# Mutations of an antibody Fv against a bacterial HEAT repeat domain-containing protein

The target was a bacterial HEAT repeat domain-containing protein, possibly a single domain of it.

Target sequence: MPFLFGKKKPVSENETFVALMQLARRDPDFREQISAILSMDDFHRKSALNSITDNMRMQNAPKDLVRAMESLADDAVAERALELIKNAK

Starting Fv, with heavy (HC) and light (LC) chains each numbered sequentially: VH: QVQLQQSGAELMKPGASVKISCKATGYNFEFRLLAWVKQRPGHGLEWIGEIIIDRGKVNYNEKFKGKATFTADTSSNTAYMQLSSLTSEDSAVYYCARPLMVLNSIGYWGQGTTLTVSS VL: DIQMTQTTSSLSASLGDRVTISCRASQDIKDNLNWYQQKPDGTVKLLIYYASMLKSGVPSRFSGSGSGTDYSLTISNLEQEDIATYFCQQSYYLPDTFGGGTKLEIK

Predicted starting complex, target first:
């Protein structure tokens, strides 16, 4: 499977969000953990995402993946992501 | 399904070196993090460190720097831990373990490799 | 390093009981607290992650709670297969550290 992240694209584009949702569709463990985070209240979700992205940077994860995860701190993005994950199965 | 298969038990003499392998199957992501954990009776579990198989980046617990060396073969998706200058303190069960991508909890564990170091 | 303390090293209970295993961190770990089950044969599996999230495939009689420095694992309706040693682990600070374990026995 080709890696979906690592290409230079504008963060504001739906492409980064789509790539994140594609990863959630393919990987049950990723989907489970993302869904759990997105189901938290806004304060705890943002706190968890900060901890996650700090760890990802420390482990030198792809920068596009880190930015995609950071985008889930936005309330509207988080609501849409959770909706898409719950409907996708 | 993620599976971690470790090499078999080792009986070694003090001062020798040993290499334990861990073959991972069932996942195809570029970001393949693998951790190593030591368990001695009465001493609980100790995190030795981790390697990102695809990128060769390693993180060692300071306690194990100089003792443990991590390597990997990305073509076979196999990680290795070498323990050097063995002493009786190195006698333990060693686990390889797969942290989950997001929250770093250890989602999958190998079966363990028993190392016995005796004179 | 973050010290993880499980003050109870061994716990005896009867089938059907509800048991609670405690874990304390030496400082706030921001809910990055995981619970593992180690069977007598050495097999280890993840039960709970991020303090309270049940790993898929784990029976719902397992639950986790707590925050900050104080966390708990609860097993309801204890079954024979739950005989194991239970470890907490923090995954917020490097190095990751584990509690000393709590061995659960059936009386």
């Amino acid at each position: 499977m080709p890696f979906l992240f690592g290409k230079k694209k504008p963060v504001s584009e739906n492409e980064t969000f789509v790539a994140l949702m594609q990863l959630a569709r393919r990987d049950p463990d990723f989907r489970e953990q993302i869904s759990a985070i997105l189901s938290m209240d806004d304060f705890h979700r943002k706190s968890a995402l900060n901890s996650i992205t700090d760890n990802m940077r420390m482990q030198n994860a792809p920068k596009d993946l880190v930015r995609a995860m950071e985008s889930l701190a936005d309330d509207a993005v988080a609501e849409r992501a959770l909706e898409l994950i719950k409907n996708a199965k | 399904q993620v599976q971690l298969q470790q090499s078999g038990a080792e009986l070694m003499k003090p001062g020798a070196s040993v290499k334990i392998s861990c073959k991972a199957t069932g996942y195809n992501f570029e970001f393949r993090l693998l951790a190593w954990v030591k368990q001695r009776p009465g001493h609980g579990l100790e995190w030795i460190g981790e390697i990102i198989i695809d990128r060769g980046k390693v993180n060692y617990n300071e306690k194990f720097k100089g003792k443990a060396t991590f390597t990997a073969d990305t073509s076979s998706n196999t990680a290795y831990m070498q323990l050097s200058s063995l002493t009786s303190e190195d006698s333990a069960v060693y686990y390889c373990a797969r942290p989950l991508m997001v929250l770093n909890s250890i989602g999958y564990w190998g079966q363990g490799t028993t190392l016995t170091v005796s004179s | 390093d973050i010290q993880m303390t499980q003050t109870t090293s061994s716990l005896s209970a009867s089938l059907g009981d509800r048991v609670t295993i405690s874990c304390r961190a030496s400082q706030d770990i921001k809910d990055n607290l995981n619970w593992y089950q180690q069977k007598p044969d050495g097999t280890v599996k993840l039960l709970i992650y991020y303090a309270s999230m049940l790993k898929s495939g784990v029976p719902s009689r397992f639950s986790g709670s707590g925050s900050g420095t104080d966390y708990s694992l609860t097993i309801s309706n204890l079954e024979q297969e739950d005989i194991a040693t239970y470890f907490c682990q923090q995954s917020y600070y490097l190095p990751d550290t584990f509690g000393g374990g709590t061995k659960l026995e059936i009386k």

All structures and effects on binding described here were computed, not measured.

## 1. HC Val102

The first candidate changed HC valine 102 to asparagine. This CDR-H3 residue lay against target Phe30, Gln33, Ile34, Ile52 and Met69, and its backbone hydrogen-bonded to Gln33. The mutant was predicted to bind far less avidly than the starting design, which remained the working design. No reliable pose emerged, but burying an amide among largely hydrophobic residues was probably costly.

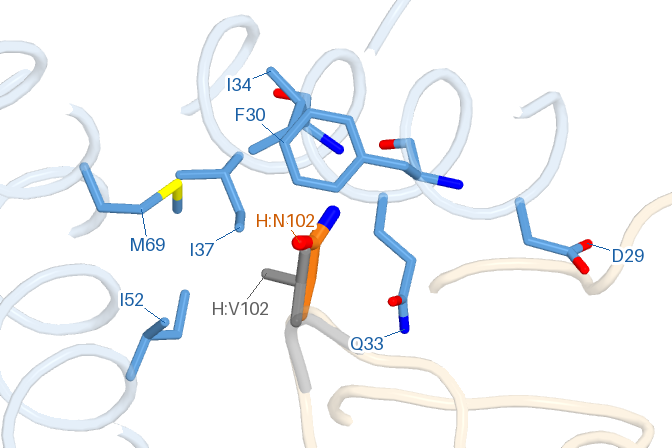
HC valine 102 (gray) to asparagine (orange), laid onto the earlier pose, with target residues including Phe30, Ile34, Ile52 and Met69 in blue. These views use one predicted model apiece and draw its polar contacts as dashes; the text goes by what most predictions agree on, which may be fewer bonds.

## 2. HC Phe29

In CDR-H1, Phe29 rested on target Leu23 and Asp27. With HC phenylalanine 29 to methionine, predicted affinity stayed about where it was, and the mutation was not kept. Methionine made no lasting contact, while LC Asn32 gained a hydrogen bond to target Ser51. The ring's contacts appeared dispensable.

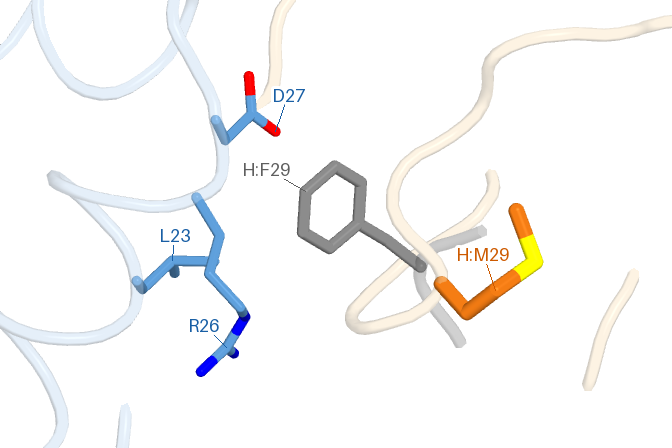
HC phenylalanine 29 to methionine, near target Leu23, Arg26 and Asp27.

## 3. LC Tyr49

The mutation of LC tyrosine 49 to tryptophan altered a framework residue that touched target Gln33. It made the modelled interaction much stronger, and this candidate became the working design. Tryptophan reached both Gln33 and Ala36, suggesting that its larger ring covered the helix better. Elsewhere, HC Arg32 formed a salt bridge with target Asp27 and HC Met101 met Leu23, while HC Leu103 lost Gln33 and LC Met53 lost Ala36.

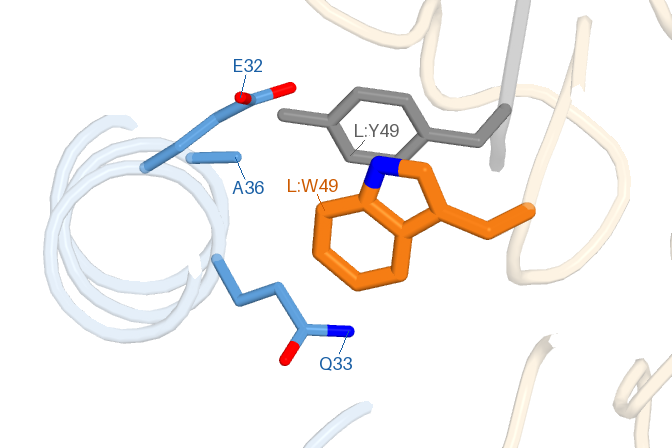
LC tyrosine 49 to tryptophan, beside target Glu32, Gln33 and Ala36.

## 4. HC Asp54 and LC Tyr93

This candidate combined HC aspartate 54 to phenylalanine (CDR-H2) with LC tyrosine 93 to histidine (CDR-L3). Neither original residue touched the target steadily. The variant's predicted binding underperformed the working design, and both mutations were dropped. The replacements also lacked steady contacts, leaving the decline unexplained and attributable to neither alone.

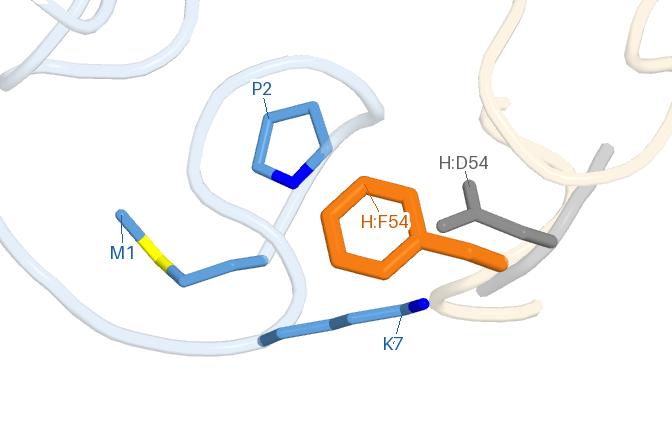
HC aspartate 54 to phenylalanine, with target Met1, Pro2 and Lys7.

## 5. HC Leu100

Leu100 of CDR-H3 lay against target Asp29 and Gln33. Changing HC leucine 100 to asparagine made computed binding much weaker, so leucine stayed. Asparagine retained only Gln33, and LC Ser56 lost a hydrogen bond to target Glu32. Although its partners were polar, leucine probably supplied close nonpolar packing that an amide could not.

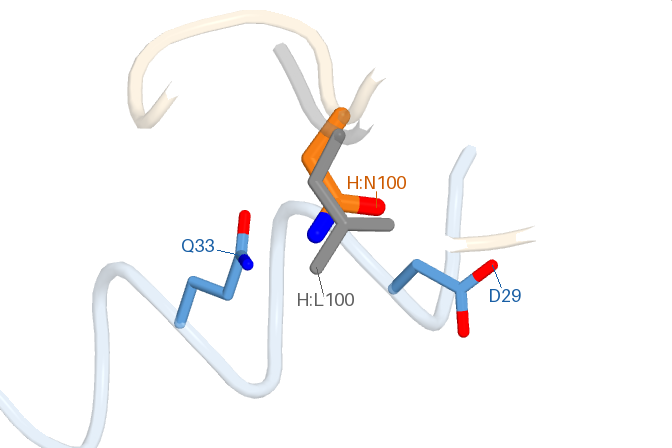
HC leucine 100 to asparagine, beside target Asp29 and Gln33.

## 6. HC Asn28 and LC Tyr92

Here HC asparagine 28 to isoleucine (CDR-H1) accompanied LC tyrosine 92 to isoleucine (CDR-L3). Asn28 had no stable contact, whereas Tyr92 leaned on target Asp54 and Met58. The double mutant was expected to bind more avidly and became the working design.

The pose shifted, with Ile28 grazing target Asp27 and Ile92 grazing Ser51 and Asn55. HC Phe31 gained contact with target Ala61 and HC Ile52 with Gln59, and HC Arg55 hydrogen-bonded to the Asn60 backbone, although HC Val102 lost its backbone bond to Gln33. The benefit may have come from this repositioning, and neither mutation could be credited separately.

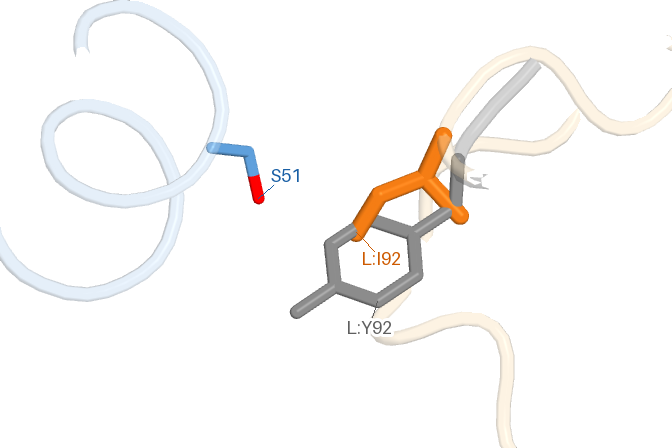
LC tyrosine 92 to isoleucine near target Ser51, with the earlier binder laid onto the new pose.

## 7. LC Asp31

Asp31 of CDR-L1 only brushed target His44. With LC aspartate 31 to lysine, predicted affinity fell, and the mutation was discarded. Lysine brushed the same histidine, and HC Asn104 gained a hydrogen bond to target Gln59. These contacts did not explain why the charge reversal was unfavorable.

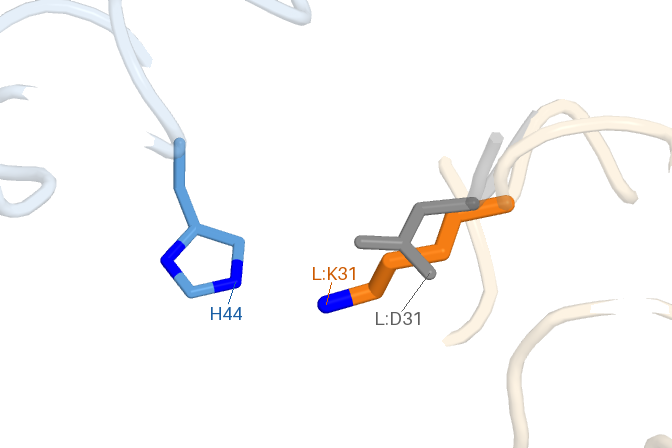
LC aspartate 31 to lysine, near target His44.

## 8. LC Lys55

In CDR-L2, Lys55 formed salt bridges with target Asp29 and Glu32. Relative to the working design, LC lysine 55 to asparagine weakened the modelled interaction and was not adopted. Asparagine held no steady contact, and the backbone of LC Ser56 lost its bond to Glu32. This acidic patch seemed to require a long, positively charged partner.

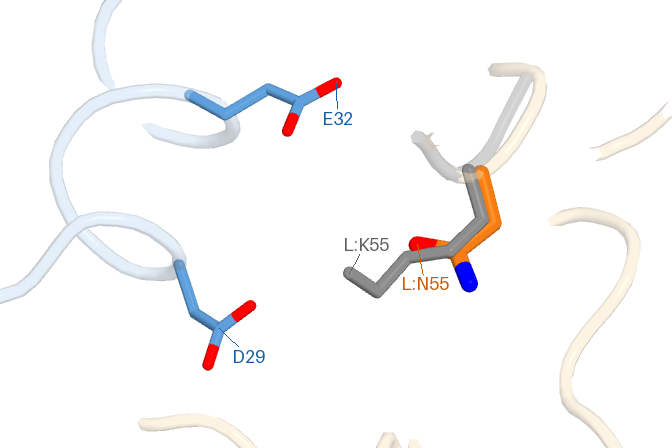
LC lysine 55 to asparagine, with target Asp29 and Glu32.

## 9. HC Leu103

The mutation of HC leucine 103 to phenylalanine replaced a CDR-H3 residue touching target Ser51 and Ile52. The variant underperformed the working design in predicted binding and was set aside. The ring met Ile37, Ala48 and Ile52, and HC Val102 regained its bond to Gln33, but HC Ile52 lost target Gln59 and LC Trp49 lost Ile37. The rigid bulk may have displaced other contacts.

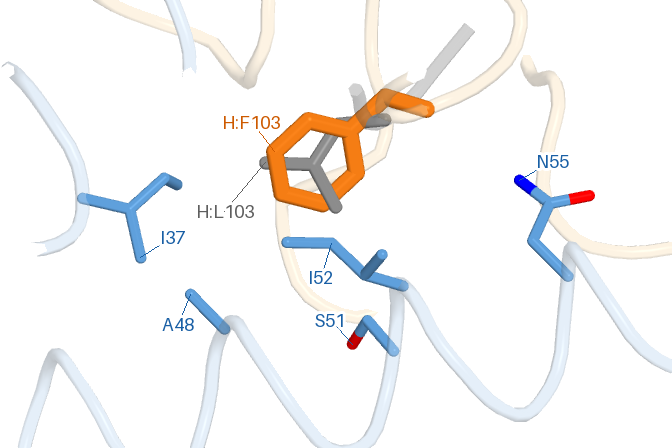
HC leucine 103 to phenylalanine, among target Ile37, Ala48, Ser51 and Ile52.

## 10. LC Leu54

Leu54 of CDR-L2 had only marginal contact with target Glu32. Changing LC leucine 54 to isoleucine made no appreciable difference to computed binding, so leucine was retained. Isoleucine was equally peripheral, which probably made its different branching immaterial.

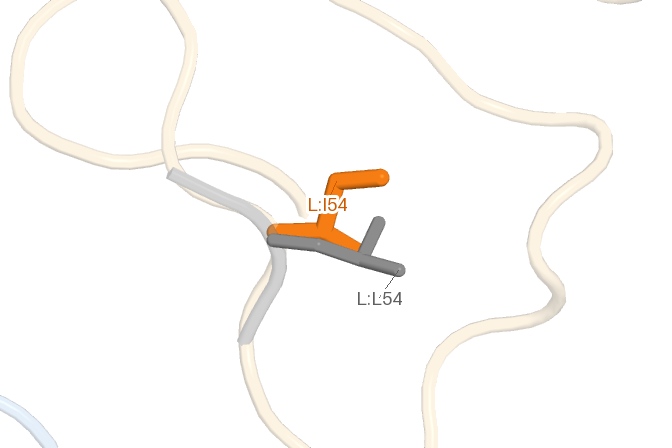
LC leucine 54 to isoleucine, with no target residue close enough to draw.

## 11. LC Leu54

The same residue, at the fringe of target Glu32, was next mutated from LC leucine 54 to proline. This mutant was expected to bind much as the working design did and was not kept. Proline made no persistent contact, while HC Ile28 reached target Arg26. Tolerance of even a backbone constraint suggested that the position contributed little.

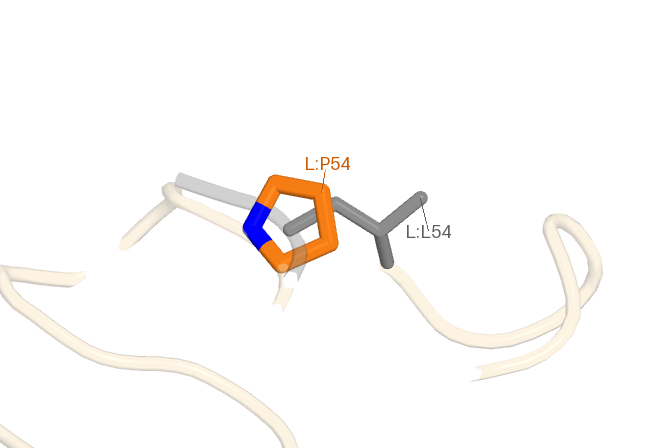
LC leucine 54 to proline, with no target residue within drawing range.

## 12. LC Asn32

Asn32 of CDR-L1 hydrogen-bonded to target Ser51. With LC asparagine 32 to isoleucine, modelled affinity fell, and asparagine stayed. Isoleucine merely skimmed Ser51. HC Val102 recovered its bond to Gln33, but HC Phe31, Ile52 and Arg55 lost their respective contacts with target Ala61, Gln59 and Asn60. The hydrogen bond to Ser51 may have helped to hold the pose.

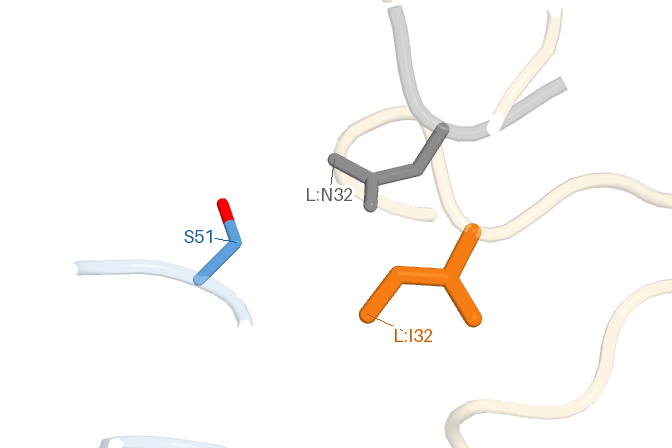
LC asparagine 32 to isoleucine, beside target Ser51.

## 13. HC Phe31

In CDR-H1, Phe31 nestled against target Ala61, Pro62 and Leu65. Relative to the working design, HC phenylalanine 31 to lysine made the predicted interaction weaker and was rejected. Lysine found no stable partner, and HC Ser105 lost its bond to target Gln33. New polar links from HC Arg55, Arg98 and Val102 to target Gln59, Asp29 and Gln33, respectively, apparently could not replace the ring's hydrophobic packing.

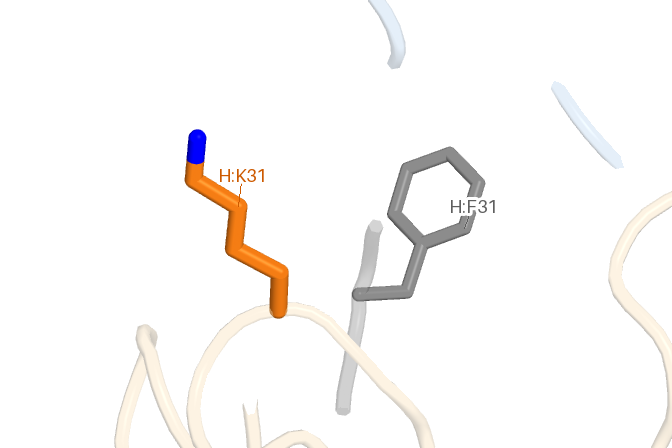
HC phenylalanine 31 to lysine, with the earlier binder laid onto the new pose and no target residue near enough to draw.

## 14. HC Glu30

The mutation of HC glutamate 30 to lysine altered a CDR-H1 residue salt-bridged to target Arg26. The variant's computed binding fell short of the working design, so glutamate remained. Lysine made no steady contact, plausibly because the arginine repelled it. HC Val102 and Asn104 gained hydrogen bonds to target Gln33 and Asn55, while HC Phe31 lost Ala61 and HC Ser105 lost Gln33.

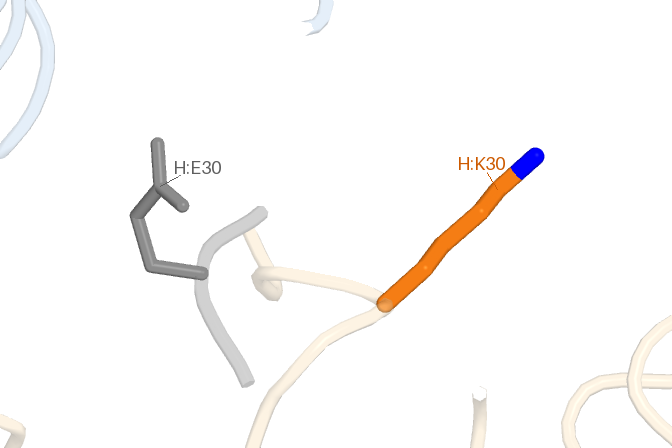
HC glutamate 30 to lysine, with the earlier binder laid onto the new pose and no target residue close enough to show.

## 15. HC Leu103

Leu103 still lay against target Ser51 and Ile52. Changing HC leucine 103 to glutamine made predicted binding stronger, and the mutation was carried forward. Glutamine kept the Ile52 contact and added a backbone hydrogen bond to Asn55. HC Val102 reached target Met69, and the LC Ser91 backbone also bonded to Asn55.

HC Ile52 lost target Gln59, HC Ser105 lost Gln33 and LC Trp49 lost Ile37. The phenylalanine variant had shared the Gln59 and Ile37 losses, so these alone could not explain its decline. A flexible, polar side chain may simply have let the loop settle better beside Asn55.

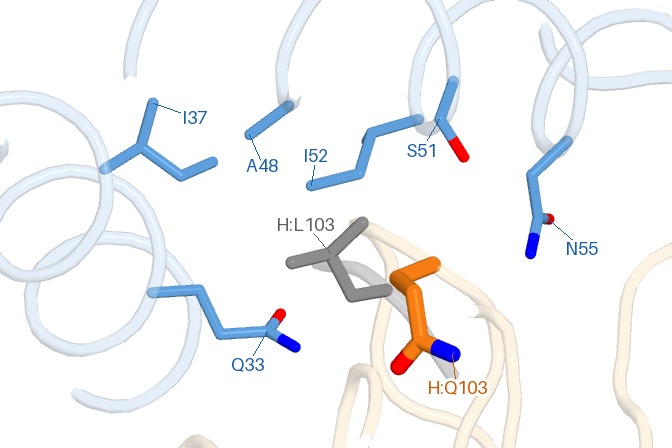
HC leucine 103 to glutamine, among target Gln33, Ser51, Ile52 and Asn55.

## The final design and what the predictions favored

The best design carried LC tyrosine 49 to tryptophan, HC asparagine 28 to isoleucine, LC tyrosine 92 to isoleucine and HC leucine 103 to glutamine. Its interface was modelled with confidence, and it was predicted to bind far better than the starting Fv.

Final sequence: VH: QVQLQQSGAELMKPGASVKISCKATGYIFEFRLLAWVKQRPGHGLEWIGEIIIDRGKVNYNEKFKGKATFTADTSSNTAYMQLSSLTSEDSAVYYCARPLMVQNSIGYWGQGTTLTVSS VL: DIQMTQTTSSLSASLGDRVTISCRASQDIKDNLNWYQQKPDGTVKLLIWYASMLKSGVPSRFSGSGSGTDYSLTISNLEQEDIATYFCQQSIYLPDTFGGGTKLEIK

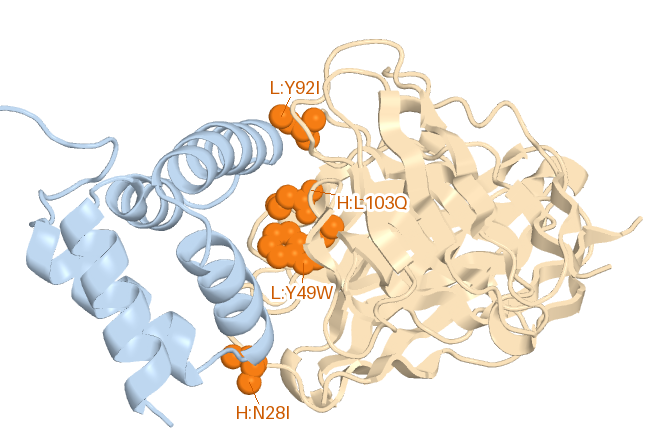
The final complex, with the target in pale blue, the binder in pale orange and the mutated side chains as orange spheres.

The predictions favored a nonpolar core in CDR-H3, with HC Val102 against target Phe30 and Met69 and HC Leu100 against Asp29 and Gln33. Around it, they favored a broad aromatic at LC 49 over target Gln33 and Ala36, and a hydrophobic ring at HC 31 beside Pro62. The isoleucines at HC 28 and LC 92 were supported only as a pair.

The polar positions called for complementary partners: a cation at LC 55 for target Asp29 and Glu32, a hydrogen-bonding amide at LC 32 for Ser51 and Asn55, and glutamine at HC 103 near Asn55. Glutamate was preferred to lysine at HC 30, although its salt bridge to target Arg26 was not among the final contacts. HC 29 and LC 54 tolerated the substitutions tried. The predictions argued against phenylalanine at HC 103, lysine at HC 30, HC 31 or LC 31, and, most strongly, asparagine in place of HC Leu100 or Val102.